Mutating a minibinder against a bacterial phosphohistidine phosphatase

The target was a phosphohistidine phosphatase from Sphingobacteriaceae.

Target sequence: MAKQLVLVRHGKSDWAASGTADFDRPLNHRGNKNAPEMAERMSKRELIPELLVSSPAKRALTTAKHFAETWNIPKESILKEPSIYEANTNALLAVVNKLDPQYDRVALFGHNPGLTDFLNYLADAHIYNLPTASVVYIDFPFDDWSLVSHHTGSLWLFDYPKNTDPV

Starting binder sequence: QPETIYDEESVEPLVAIAAETVRWKGHEMSEAEKEALRREFRERLAAIDADGDLTPEEKKAKMREELGAAVERFLARQ

All structures and outcomes here are computed predictions that have not been tested by experiment.

The first variant changed binder Glu20 to Gln in helix 1, where the glutamate rested against target Pro141. Predicted binding was about the same, and the starting design remained the parent. The variant could not be placed reliably on the target, so the glutamine's contacts were unknown.

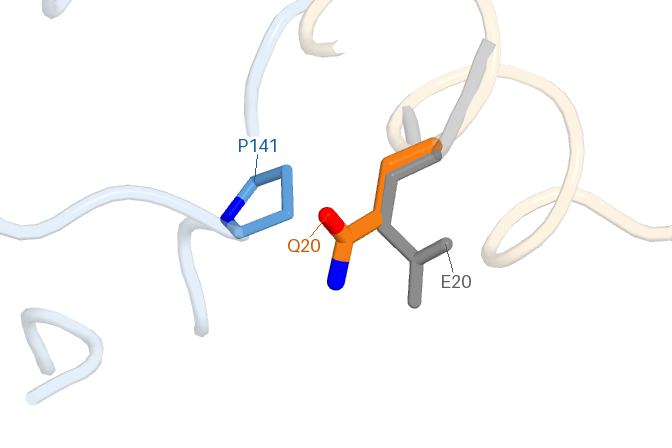
Binder Glu20 to Gln near target Pro141, with the old side chain gray, the new one orange and the target blue. These views use one predicted model apiece and draw its polar contacts as dashes; the text goes by what most predictions agree on, which may be fewer bonds.

Next came Arg39 to Glu in helix 2 and Glu65 to Asp in helix 3, neither previously in steady contact with the target. The pair produced tighter predicted binding and became the parent. Asp65 formed hydrogen bonds with target His150, and the backbone of binder Ala69 joined in. The shorter aspartate may have let helix 3 settle against that histidine, though neither mutation was tested alone.

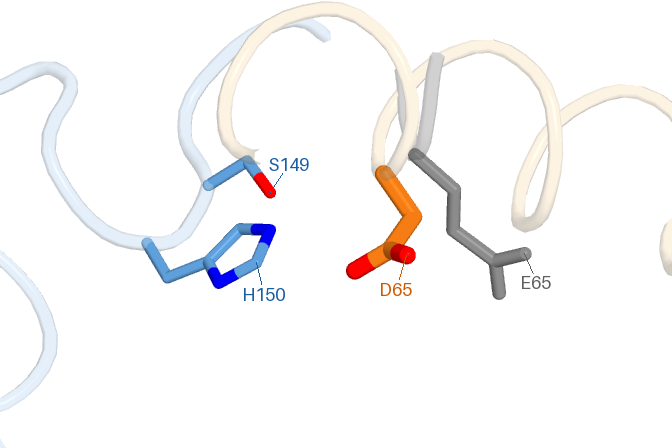
Binder Glu65 to Asp near target Ser149 and His150.

Binder Trp24, which lay across target Asp139, Phe140 and Pro141, was changed to His. Introducing histidine decreased predicted affinity. No dependable pose emerged, but the smaller ring may have covered that patch less well in this parent.

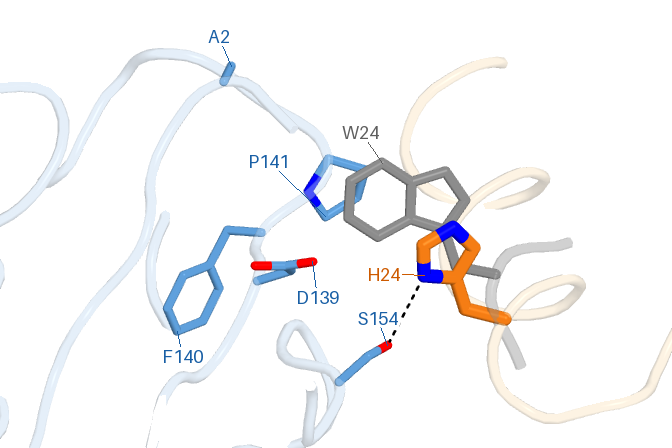
Binder Trp24 to His near target Asp139, Phe140 and Pro141.

Met63 to Lys altered a helix 3 residue with no consistent target contact. Predicted binding went down. The placement was uncertain, and the contacts offered no explanation.

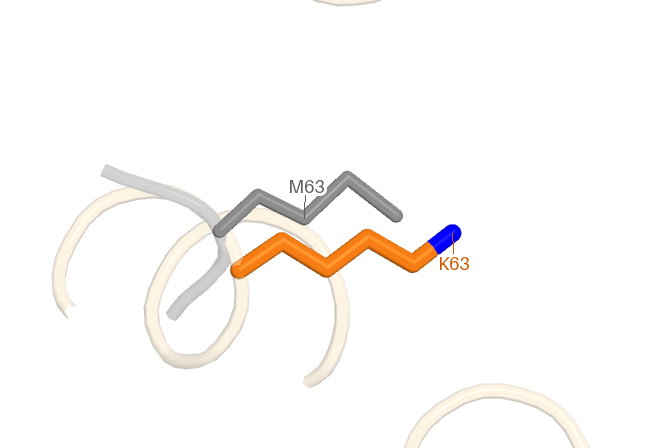
Binder Met63 to Lys, with no target residue close enough to draw.

Ile5 to Leu was paired with Arg64 to Thr. Both original binder residues touched target Leu147, and the arginine also hydrogen-bonded to target Asn97 and the Ser146 backbone. The prediction was reduced binding. Without a trustworthy pose, the loss could not be traced to either mutation.

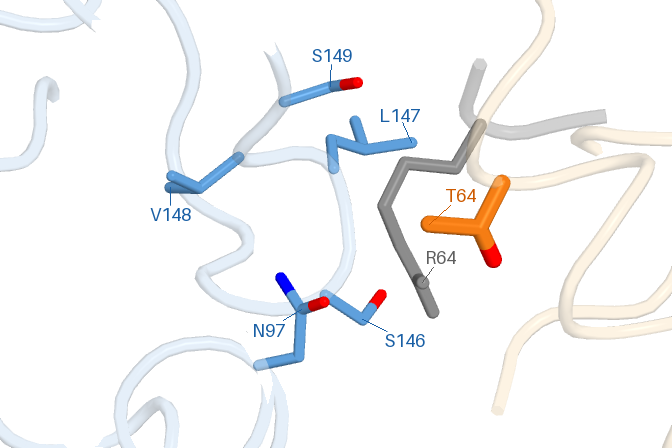
Binder Arg64 to Thr near target Asn97, Ser146 and Leu147.

Trp24 to Gln replaced the binder's ring over target Asp139, Phe140 and Pro141 with an amide. Modelled binding was severely impaired. The new contacts were unresolved, but a flexible polar chain was probably a poor substitute for a flat ring against proline.

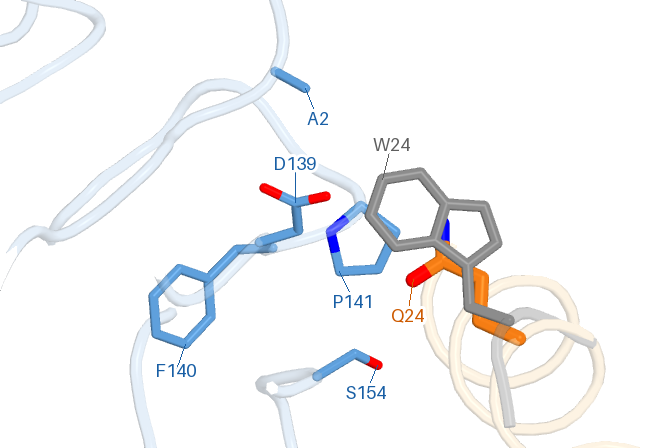
Binder Trp24 to Gln near target Asp139, Phe140 and Pro141.

Glu72 to Asn shortened and neutralized a helix 3 side chain that leaned on target His151. It produced weaker predicted binding, with no reliable pose. Lost reach or lost charge could have been responsible.

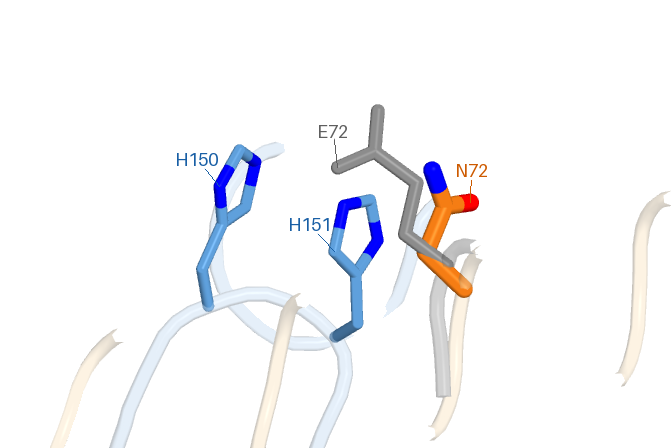
Binder Glu72 to Asn near target His150 and His151.

In helix 1, Thr21 to Ile changed a residue that sat against target Thr152. The mutation increased predicted affinity and was carried forward. Ile21 kept that contact and also reached target Pro141. Trading a hydroxyl for a larger hydrocarbon branch likely suited the nonpolar proline ring.

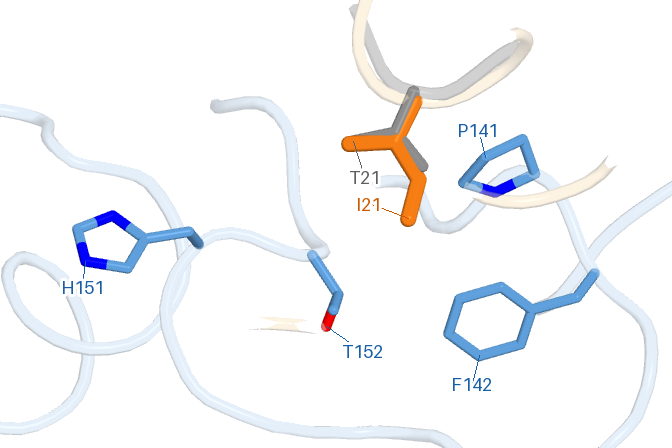
Binder Thr21 to Ile near target Pro141, Phe142 and Thr152.

Glu20 to Gln was then tried on this new parent, where the glutamate still touched target Pro141. Predicted binding went down sharply. Gln20 kept the contact, but the backbones of binder Asp65 and Ala69 lost their hydrogen bonds to target His150. Why the effect reached another helix was unclear, but the cost of this once neutral mutation apparently depended on the surrounding sequence.

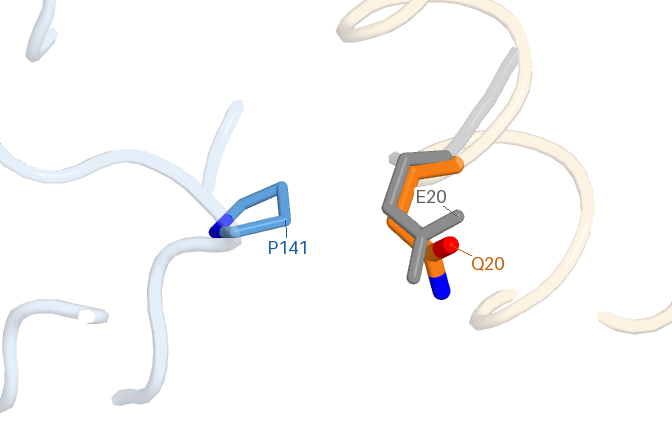
Binder Glu20 to Gln near target Pro141.

Leu67 to Val trimmed a helix 3 residue nestled against target Thr152. The prediction was greatly reduced binding. The binder could not be positioned with confidence, though valine may simply have been too short to fill the leucine's space.

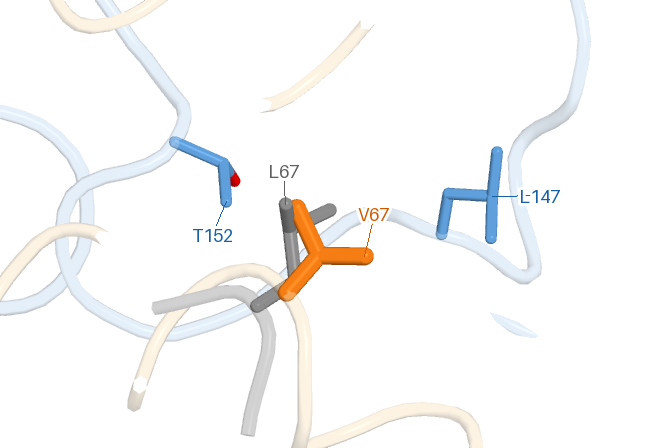
Binder Leu67 to Val near target Leu147 and Thr152.

Another variant combined Trp24 to Gln with Gly68 to Val. The tryptophan covered target Asp139 through Pro141, while the glycine grazed target His150 through Thr152. Predicted binding was badly impaired. The binder shifted, and both new residues made only glancing contact. Binder Lys60 gained a salt bridge to target Asp144, but binder Ile21, Arg64 and Asp65 lost contacts with target Pro141, Asn97 and His150, respectively. Valine may have crowded the interface, although the glutamine alone had already been costly in an earlier parent.

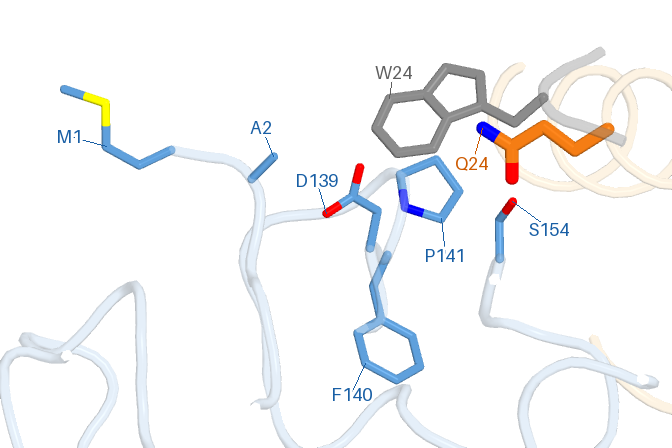
Binder Trp24 to Gln near target Asp139, Pro141 and Ser154.

Trp24 to Asn put a shorter amide in place of the ring spanning target Asp139 through Pro141. This produced weaker computed binding. Asn24 only brushed target Pro141 and Ser154. Binder Arg64 gained contact with target Leu147 while binder Tyr6 lost it, and binder Asp65 lost its backbone bond to target His150. The missing ring seemed to unsettle the wider interface.

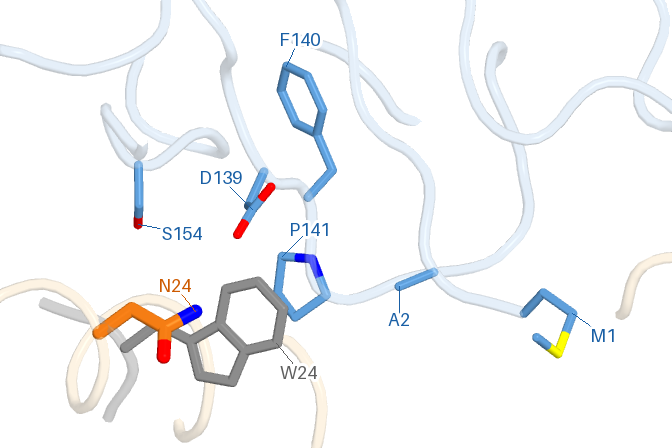
Binder Trp24 to Asn near target Asp139, Pro141 and Ser154.

Glu20 to Phe came with three reversions: Ile21 to Thr, Glu39 to Arg and Asp65 to Glu. In the parent, Glu20 and Ile21 touched target Pro141, Asp65 bonded to target His150, and Glu39 had no steady partner on the target. Introducing all four greatly decreased predicted affinity and left the pose uncertain. Undoing the earlier gains probably contributed, and the phenylalanine's own effect could not be separated.

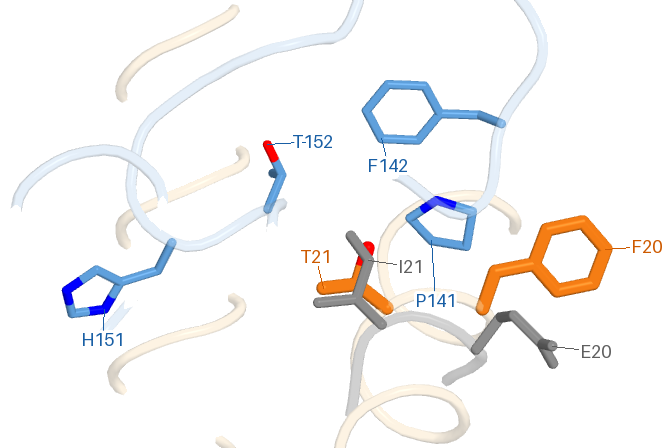
Binder Ile21 to Thr and Glu20 to Phe near target Pro141, Phe142 and Thr152.

Asp51 to Gln removed a charge from a binder loop position that made no lasting target contact. Predicted binding went up, and the variant became the parent. Gln51 had no steady contact either. Binder Arg64 picked up target Leu147 and a backbone hydrogen bond to target Ser149, while binder Lys25 lost its bond to the target's His151 backbone. The benefit was presumably indirect.

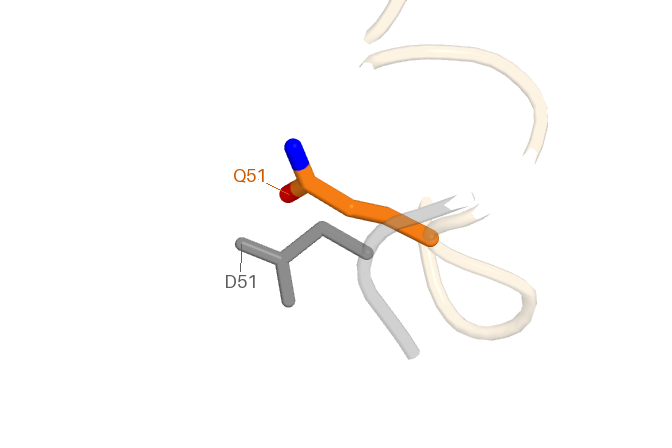
Binder Asp51 to Gln, with no target residue close enough to draw.

Ser10 to Thr, Glu20 to Gln, Trp24 to His and His27 to Phe were made together. Of the old binder residues, only Glu20 and Trp24 steadily touched the target, at and beside its Pro141. The prediction was enhanced binding, and all four were kept. His24 lay against target Asp139 and Pro141 and hydrogen-bonded to the aspartate, Gln20 stayed on the proline, and Thr10 and Phe27 found no regular target partner. The new bond may have helped, but His24 and Gln20 had each hurt alone in earlier parents, so the credit belonged to the combination in this background.

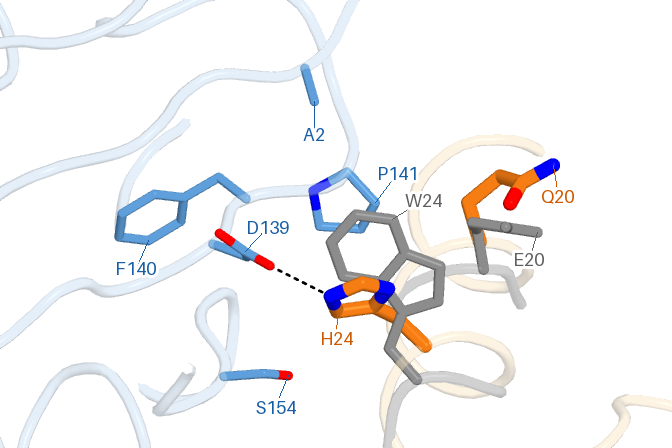
Binder Trp24 to His and Glu20 to Gln near target Asp139, Phe140 and Pro141.

Arg64 to Ser cut back a binder residue that engaged target Asn97, Ser146, Leu147 and Ser149. Predicted binding was essentially preserved, and the parent stayed as it was. Serine retained the contact with target Leu147 and the backbone bond to target Ser149, suggesting that arginine's long reach was dispensable.

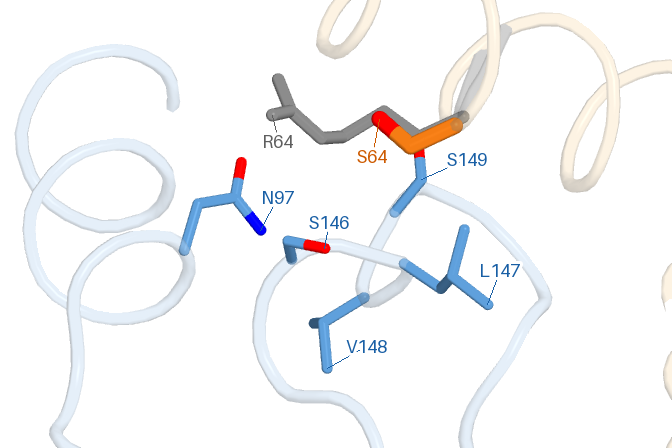
Binder Arg64 to Ser near target Asn97, Leu147 and Ser149.

Arg64 to Thr, this time alone, replaced the same arginine between target Asn97 and the Ser146 to Ser149 stretch. It produced weaker predicted binding. Threonine kept the contacts along that stretch but lost target Asn97, and binder His24 lost its hydrogen bond to target Asp139. Since serine had also given up the asparagine, threonine's branched shape nudging the binder was the likelier cause.

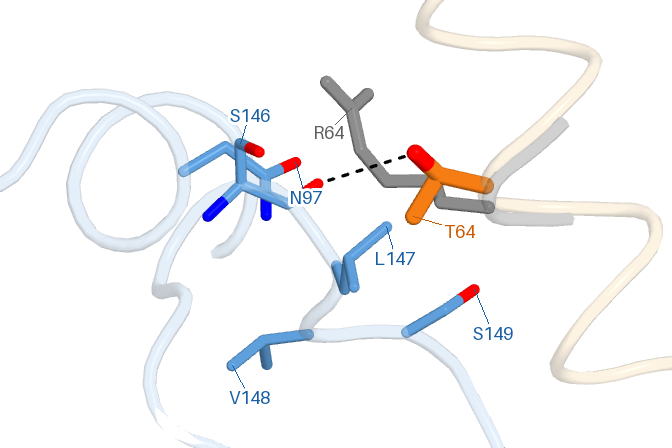
Binder Arg64 to Thr near target Asn97, Ser146, Leu147 and Ser149.

The best design carried Thr10, Gln20, Ile21, His24, Phe27, Glu39, Gln51 and Asp65. Its interface was modelled with confidence, and it was predicted to bind far better than the starting design.

Final binder sequence: QPETIYDEETVEPLVAIAAQIVRHKGFEMSEAEKEALREEFRERLAAIDAQGDLTPEEKKAKMRDELGAAVERFLARQ

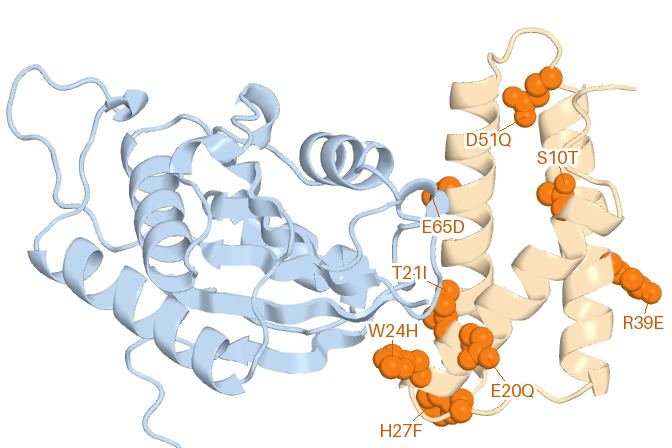
The final complex, with the target pale blue, the binder pale orange and the side chains that differ from the start as orange spheres.

On binder helix 1, the predictions favored nonpolar packing: Ile17 on target Phe142, and Ile21 among target Pro141, Phe142 and Thr152. Position 24 did best with a ring, either tryptophan or, alongside its companion mutations, a histidine bonded to target Asp139. Binder Lys25 supplied a salt bridge to target Asp124, though neither it nor Ile17 was varied.

On helix 3, the favored designs had a short aspartate at 65 by target His150, leucine at 67 against target Thr152, and glutamate at 72 beside target His151. Position 64 accepted arginine or serine. The predictions argued against amides at 24, lysine at 63, threonine at 64, valine at 67 and asparagine at 72, while glutamine at 20 suited only some backgrounds.